Client: How does a binder grip a site that combines an exposed strand edge, whose backbone needs hydrogen-bond partners, with greasy side chains that need cover from water? The target is a DUF1330 domain-containing protein from Sphingosinicellaceae.

Target sequence: MDSDGPHYLLVSAKVSDRAKMGAYAKALADSGLYARHGGFYRFIGQPCADMESWDGSSIVCAEFPSRSAAEAFWHSAEYQNDIKPLRDGAGTFHVALFPAAPTKATVKA

Starting minibinder, 93 residues: NSEEQIEKDEALYKELSDDIIKKAKPYAEKIEIFEGENAGAIFYFRKGIIISIDFSEGIIIFRAPDPKELVAFQAQNAALQAALFETIFALQQ

Predicted complex (target, then binder):
């Protein structure tokens, strides 16, 4: 039983090549890869307010049911070899994984 | 040059919103469209799934009472998801 709890895969993105980004988005959506790892988007886009010198990036917030699910998605051969390269040169991206529930909850509801 | 950019942005907004509406319409129970400075849309689907788009802010939010419903919905509606993704990054300046 995965006791890690949900995790957010957060992507900071500045897109400079919309066509490449579109091809990436279509390939990712068509692949079903998110769903196979239990992942889904919570939100995508710009902040509603710049609180302190926001750099203009959009955020993609995806949630996975566990750390291992998120890592399996990210490190999968399909994502790394077939999908992610479609966005090479499309912009500047920073990606990290964060726990959604950092408490010590180890019992599933 | 801001007037020319405004005209391009408005044309792009309409093209993208029409595409999203077309892709969402077979599944949506209700669609609310907002125009003007708060341009956007809210799509209501079965199982309490809601997709809201704010074209002026450039953000899409997905909500559902049960997160497993979002996993299934997004996988089963890949064309809509691709269109939503493309819309947000096309609106990024």
């Amino acid at each position: 039983m995965d006791s890690d709890g949900p995790h957010y895969l957060l992507v900071s993105a500045k897109v400079s090549d919309r066509a490449k980004m579109g091809a990436y988005a279509k390939a990712l959506a068509d692949s079903g890869l998110y769903a196979r790892h239990g992942g889904f988007y919570r939100f995508i886009g710009q902040p509603c307010a710049d609180m302190e010198s926001w750099d203009g990036s959009s955020i993609v917030c995806a949630e996975f049911p566990s750390r291992s699910a998120a890592e399996a998605f990210w490190h999968s051969a399909e994502y790394q070899n077939d999908i992610k390269p479609l966005r090479d040169g499309a912009g500047t991206f920073h990606v990290a994984l964060f726990p959604a529930a950092p408490t010590k909850a180890t019992v599933k509801a | 040059n801001s007037e020319e950019q405004i005209e391009k942005d408005e044309a792009l907004y309409k093209e993208l919103s029409d595409d999203i509406i077309k892709k969402a319409k077979p599944y949506a129970e209700k669609i609310e469209i907002f125009e003007g400075e708060n341009a956007g849309a809210i799509f209501y689907f079965r199982k309490g799934i809601i997709i809201s788009i704010d074209f002026s802010e450039g953000i899409i939010i997905f909500r559902a009472p049960d997160p497993k419903e979002l996993v299934a919905f997004q996988a089963q509606n890949a064309a809509l998801q691709a269109a939503l993704f493309e819309t947000i990054f096309a609106l990024q300046q």

Consultant: Every structure and outcome here is a model's prediction, not an experimental finding. The binder lays a strand along that edge, pairing the backbones of its G58, I60 and F62 with target Q46, I44 and R42. Its second helix covers target F40, while its third sets F85 and F89 against a hydrophobic patch around target M21 and I44. Each design is compared with the baseline, meaning the best design so far.

Client: What happens with E57R, I59L and A78G?

Consultant: That design is a poorer predicted binder, so the baseline stays. Binder R57 and L59 still meet target C48 and G45, but G78 in the third helix nearly loses touch with target A29. Glycine removes a methyl group and tends to loosen helices, a plausible cost, though these swaps aren't separated.

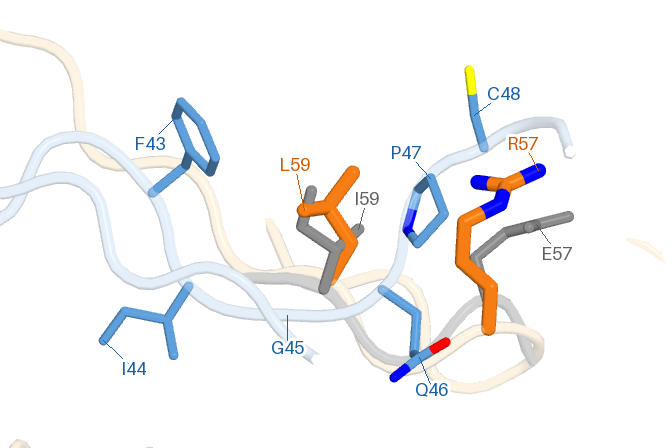
I59L and E57R near target G45, Q46 and C48, with old side chains gray, new ones orange and target residues blue. Dashes in these pictures mark polar contacts in a single prediction; the discussion ignores those that don't recur across predictions.

Client: And F62L alone?

Consultant: It is far less likely to bind, by the model, and is dropped. On the binder strand, leucine keeps the backbone bond to target R42 and rests against Y41, but loses phenylalanine's packing with R42 and I44. The broad, flat ring seems to cover this surface better than a branched chain.

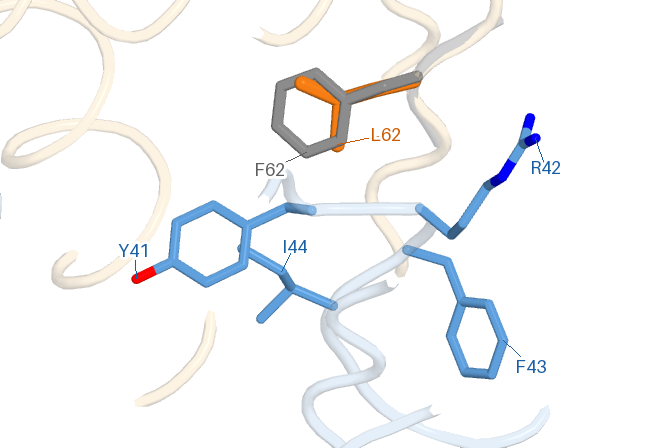
F62L beside target Y41, R42 and I44.

Client: What about the same swap in the third helix, F89L?

Consultant: This gives a better predicted binder and becomes the baseline. Phenylalanine reaches target A13, V15, M21, I44, S58 and V60. Leucine keeps only V15 and M21, adding a hydrogen bond from its backbone to target R18, while binder I88 gains target G45. Perhaps the helix seats more comfortably; touching more residues isn't automatically an advantage.

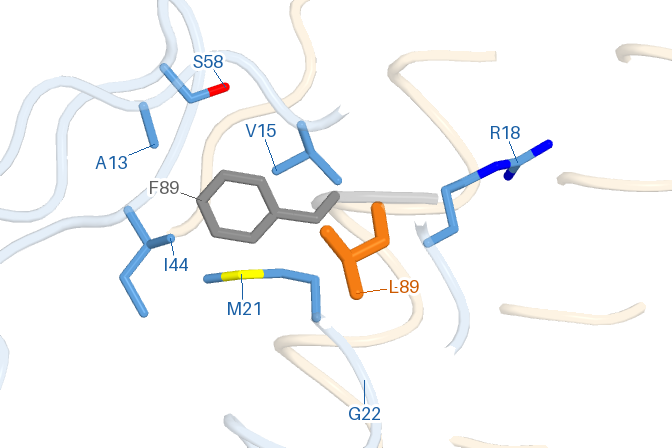
F89L among target V15, R18, M21 and I44.

Client: How do I60M, F62Y and L89I fare together?

Consultant: They make a far poorer predicted binder and are discarded. In the baseline, binder I60 and F62 pair with the target strand, and L89 meets target V15 and M21. The variant has no reliable placement, so contacts cannot tell us which swap is responsible.

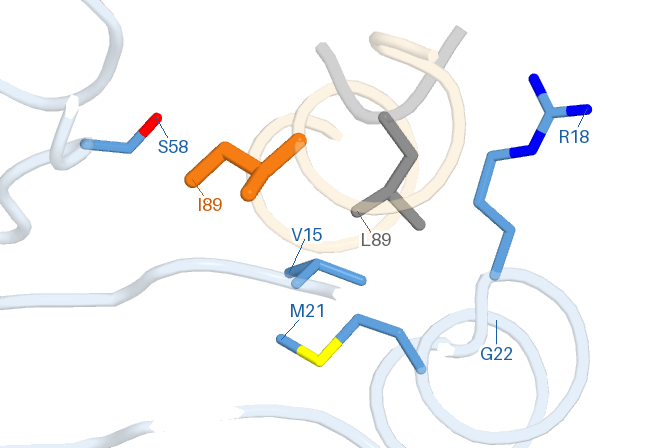
L89I with target V15, R18 and M21.

Client: What do I6R, G40A and E57N do?

Consultant: By the model, the design is more likely to bind, and all three carry forward. Binder positions 6 and 40 make no lasting target contact before or after. In the loop, N57 keeps glutamate's contact with target C48 and adds hydrogen bonds to the backbone of Q46 and P47. An amide can donate hydrogen bonds where a carboxylate cannot, which may help, but the other swaps could matter through the binder's fold.

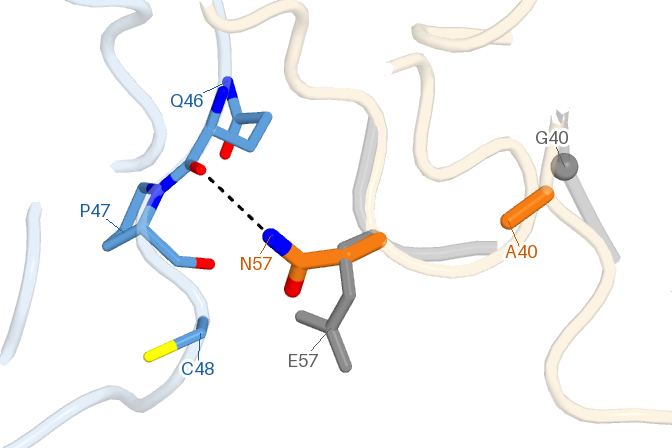
E57N and G40A, shown with target Q46, P47 and C48.

Client: Suppose the swaps are I59L, P67K and Q92M?

Consultant: Binding is much less likely, by the model, so none is kept. Beforehand, binder I59 lies against target G45, P67 against F40, and Q92 hydrogen-bonds to S58. Methionine cannot replace that amide's bonding, and lysine lacks proline's rigidity, but the new arrangement is too uncertain to confirm either explanation.

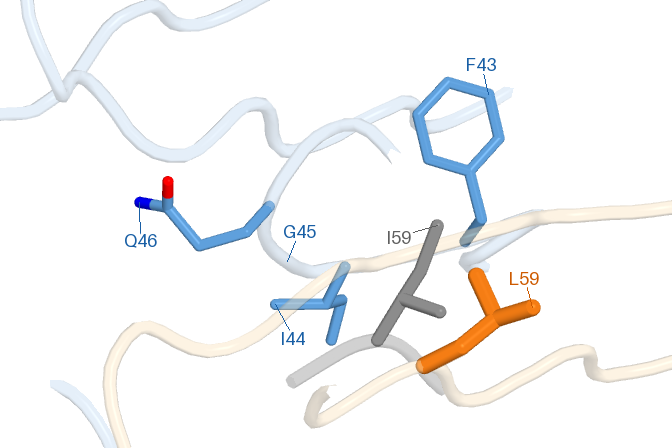
I59L laid onto the earlier design's pose, near target I44, G45 and Q46.

Client: And A78P, E86D and L89Y, all in the third helix?

Consultant: The result is a better predicted binder and the new baseline. P78 retains the contact with target A29, and D86 preserves the salt bridge to target R18. Y89 still covers target V15 and M21 but trades R18 for A25. Elsewhere, binder I60 takes over from F62 in packing against target I44, F85 reaches V60, and Q92 bonds to the backbone of A13. A ring is evidently acceptable at 89, though no single swap can claim the gain.

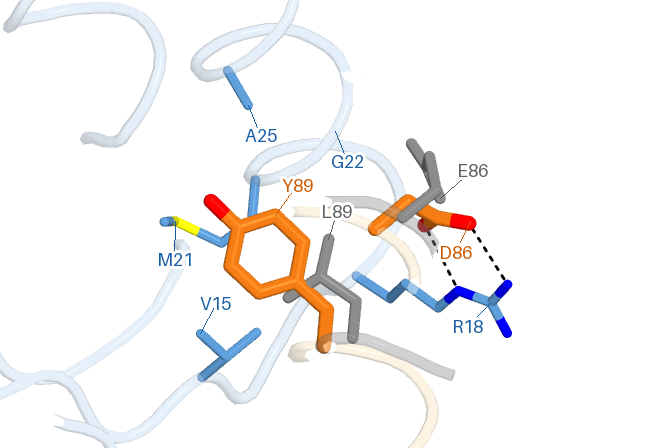
L89Y and E86D facing target V15, R18, M21 and A25.

Client: What comes of V71A, D86Q and Y89R?

Consultant: A much poorer predicted binder, which is set aside. Binder A71 keeps target F40 but no longer reaches A35 or G38. Neutral Q86 loses the salt bridge to target R18, and R89 leaves the hydrophobic patch, merely grazing that same arginine. Lost packing and a less suitable charge probably both contribute.

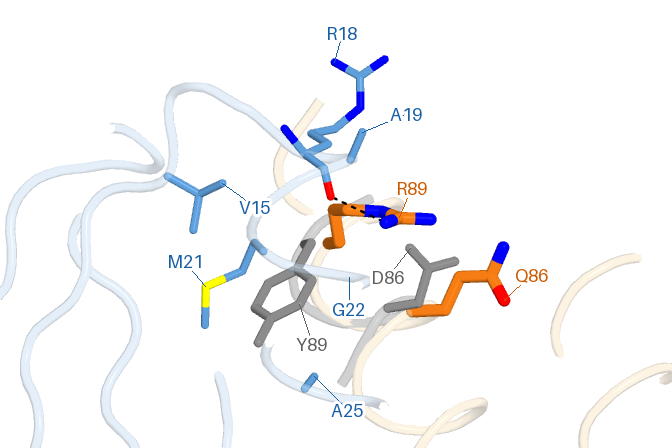
Y89R and D86Q near target V15, R18 and M21.

Client: How about Q92F by itself?

Consultant: The model makes it far less likely to bind, so glutamine stays. Near the binder's end, Q92 hydrogen-bonds to target S58 and the backbone of A13, V15 and G56. Phenylalanine gives up that network to lean on target Q46, and the binder's D86 salt bridge also disappears. This corner appears to need a polar partner.

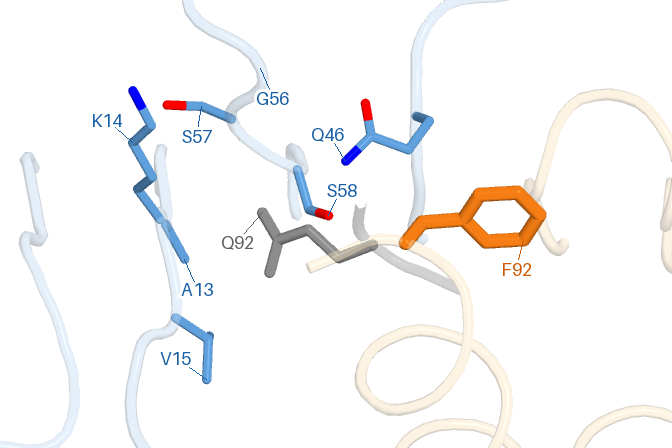
Q92F with target A13, V15, Q46, G56 and S58.

Client: Where do I61K, L70Q and I88M lead?

Consultant: To a far poorer predicted binder, leaving the baseline unchanged. The contacts explain little: binder 61 still only brushes target R42 and F43, 70 still meets F40, and M88 adds V60 to I44 and G45, although binder I59 loses G45. Polar glutamine may be a worse cover for target F40 than leucine, but that is conjecture.

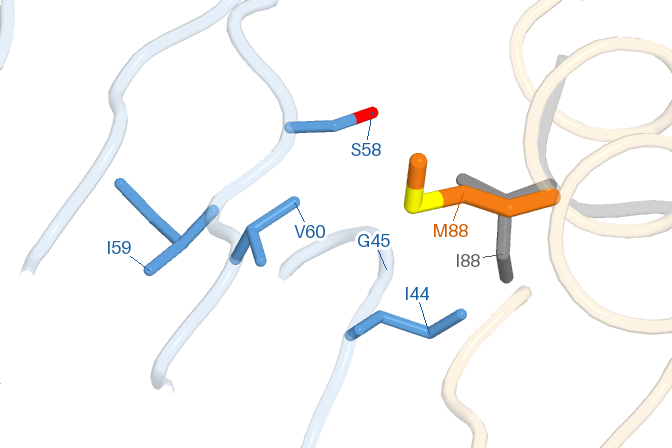
I88M beside target I44, G45 and V60.

Client: What about N57F, F62W and Q81M?

Consultant: This design is much less likely to bind, by the model, and isn't retained. Originally binder N57 touches target C48, F62 covers Y41 and R42, and Q81 skims A29 and Y41. Larger rings might crowd the paired strands, but no dependable bound structure emerges to show it.

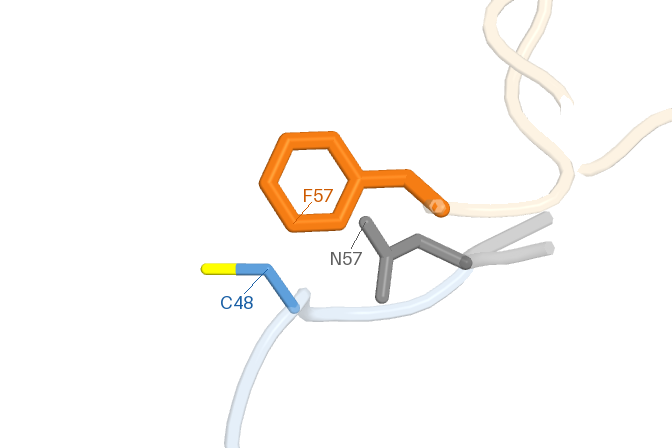
N57F laid onto the earlier design's pose, beside target C48.

Client: Does I60Y change anything?

Consultant: Yes, it is a far poorer predicted binder, and isoleucine remains. Both residues pack against target I44 and keep the backbone bond to it, but nearby binder F62 loses its packing on target R42. Tyrosine's bulk may disturb its strand neighbour, though so modest a contact change hardly explains so large a drop.

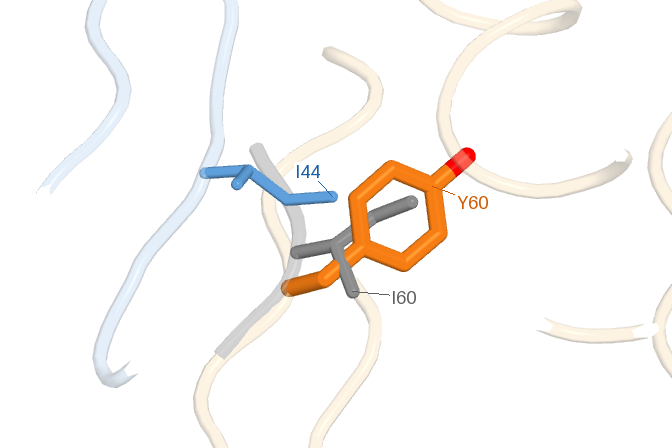
I60Y against target I44.

Client: And G58A on that strand?

Consultant: It is about as likely to bind as the baseline, by the model, and glycine is kept. The backbone bond to target Q46 persists and alanine adds packing there, while binder N57 loses target C48. There seems to be room for a methyl group, without a net reward.

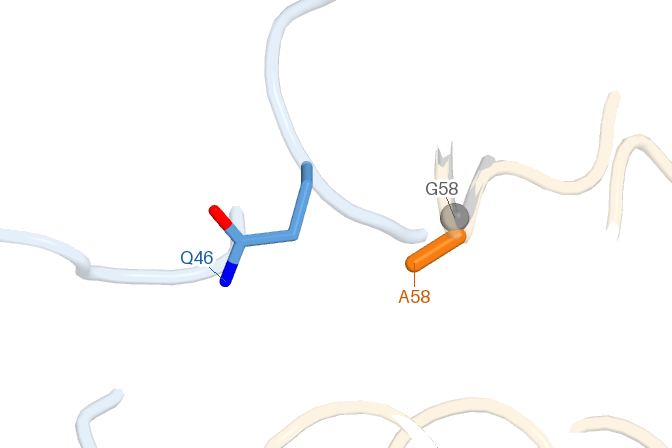
G58A next to target Q46.

Client: What does F62N give?

Consultant: A much poorer predicted binder, so it goes no further. Asparagine preserves the backbone pairing with target R42 and adds a hydrogen bond to the backbone of Y41, but the ring's packing on both is gone. Binder Q92 also loses its bonds to target V15 and G56. As with leucine, strand pairing without the ring appears insufficient.

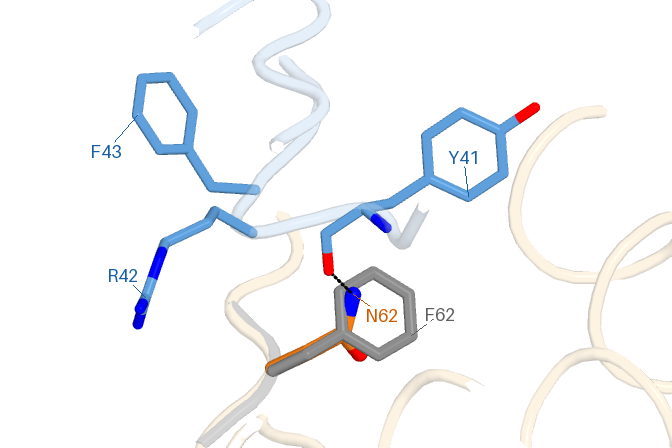
F62N alongside target Y41, R42 and F43.

Client: How does the design with I88Y, Y89R and Q92K do?

Consultant: By the model it is far less likely to bind, and the baseline holds. Binder Y88 exchanges packing on target I44 and G45 for a backbone hydrogen bond to Q46. R89 shifts from target V15, M21 and A25 to I44, V60 and S58, while K92 abandons glutamine's hydrogen bonds to rest on Q46. Placing charge against hydrophobic residues is probably costly, as is losing that network.

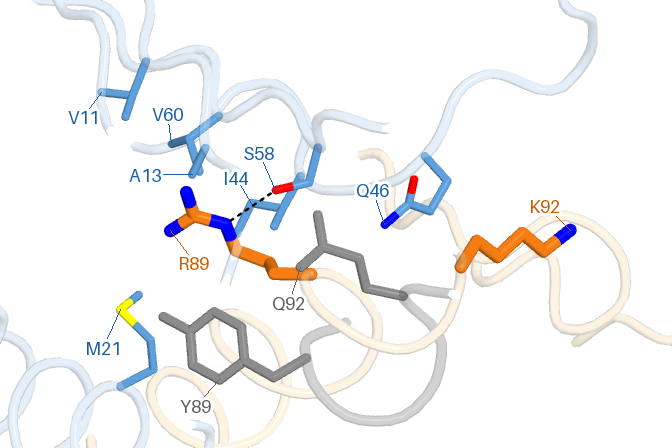
Y89R and Q92K among target I44, Q46, S58 and V60.

Client: And L70F, P78I and F85W?

Consultant: Together they yield a far poorer predicted binder and are not adopted. In the baseline, binder L70 meets target F40, P78 meets A29, and F85 nestles among A25, Y41, I44 and V60. Every swap adds bulk, so overpacking is plausible, but the model cannot place this variant with any certainty.

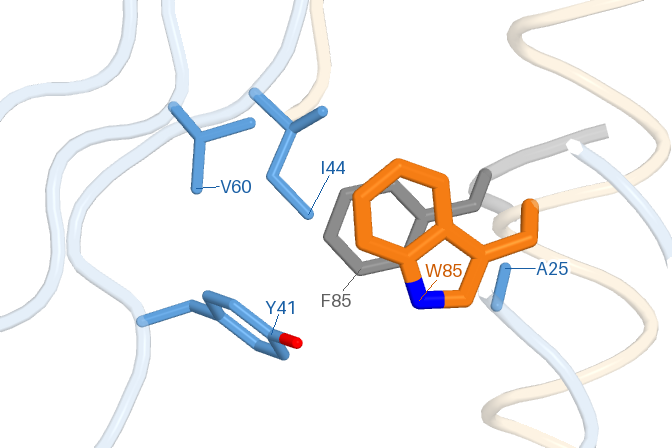
F85W with target A25, Y41, I44 and V60.

Client: What happens in the second helix with P67L, V71A and Q74A?

Consultant: The design becomes much less likely to bind, by the model, and is passed over. L67 keeps target F40 and adds E63, but A71 loses F40, and A74 loses glutamine's packing on target Y41 and its hydrogen bond to that residue's backbone. The alanines may be too short to cover this surface.

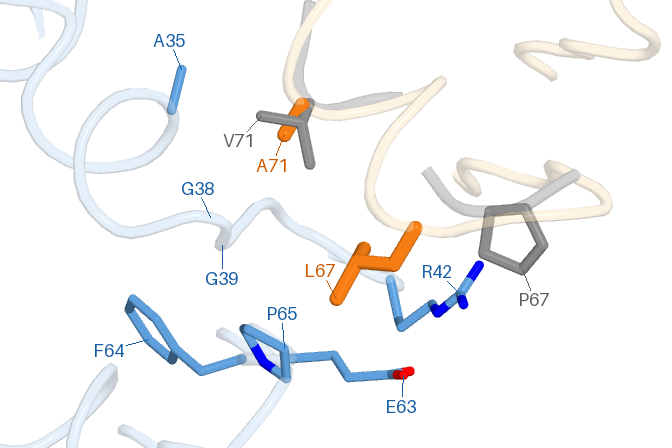
V71A and P67L near target A35, G38 and E63.

Client: What about F62A, A90G and Q92E?

Consultant: That is a far poorer predicted binder, and none of it carries forward. Binder A90 scarcely contacts target R18 to begin with, but F62A removes the ring covering target Y41 and R42, and Q92E removes a side-chain hydrogen-bond donor. Both losses fit the earlier single swaps, though there is no trustworthy pose to check.

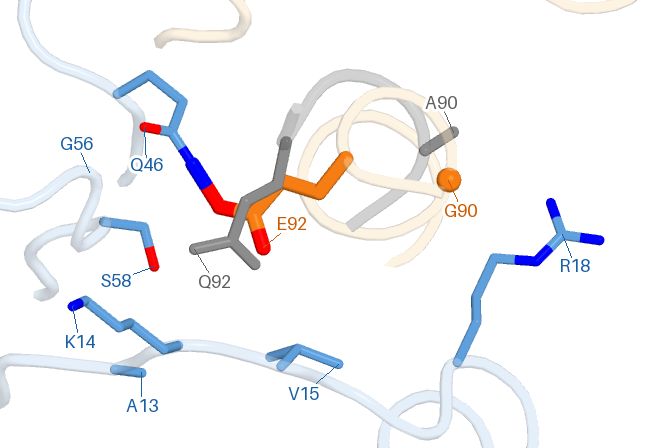
Q92E and A90G with target A13, V15, R18, G56 and S58.

Client: Which design comes out best overall?

Consultant: The one carrying I6R, G40A, E57N, A78P, E86D and Y89, reached through F89L and then L89Y. It is a far better predicted binder than the start, with a confidently modelled interface.

Its sequence: NSEEQREKDEALYKELSDDIIKKAKPYAEKIEIFEGENAAAIFYFRKGIIISIDFSNGIIIFRAPDPKELVAFQAQNPALQAALFDTIYALQQ

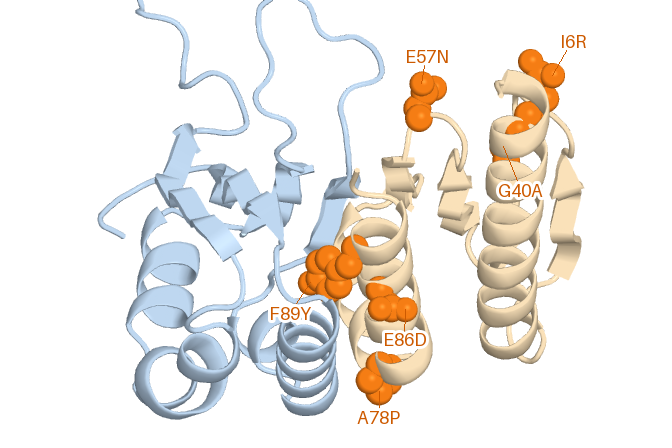
The whole final complex, with the target pale blue, the binder pale orange and side chains that differ from the start as orange spheres.

Client: So what does this target want from a binder?

Consultant: The predictions favor a binder strand paired with target R42, I44 and Q46, carrying glycine or alanine at 58, isoleucine at 60 and phenylalanine at 62. They also favor glutamine at 92, bonding to target S58 and the nearby backbone. Single swaps support these choices, and argue against tyrosine at 60, leucine or asparagine at 62, and phenylalanine at 92.

Evidence for the helices comes mostly from combined swaps and is less certain. There the predictions favor binder P67, L70, V71 and Q74 around target F40, an acidic residue at 86 facing target R18, and F85, I88 and leucine or tyrosine at 89 over the hydrophobic patch. They suggest avoiding arginine at 89, shortened side chains at 71 and 74, and added bulk at several packed positions at once.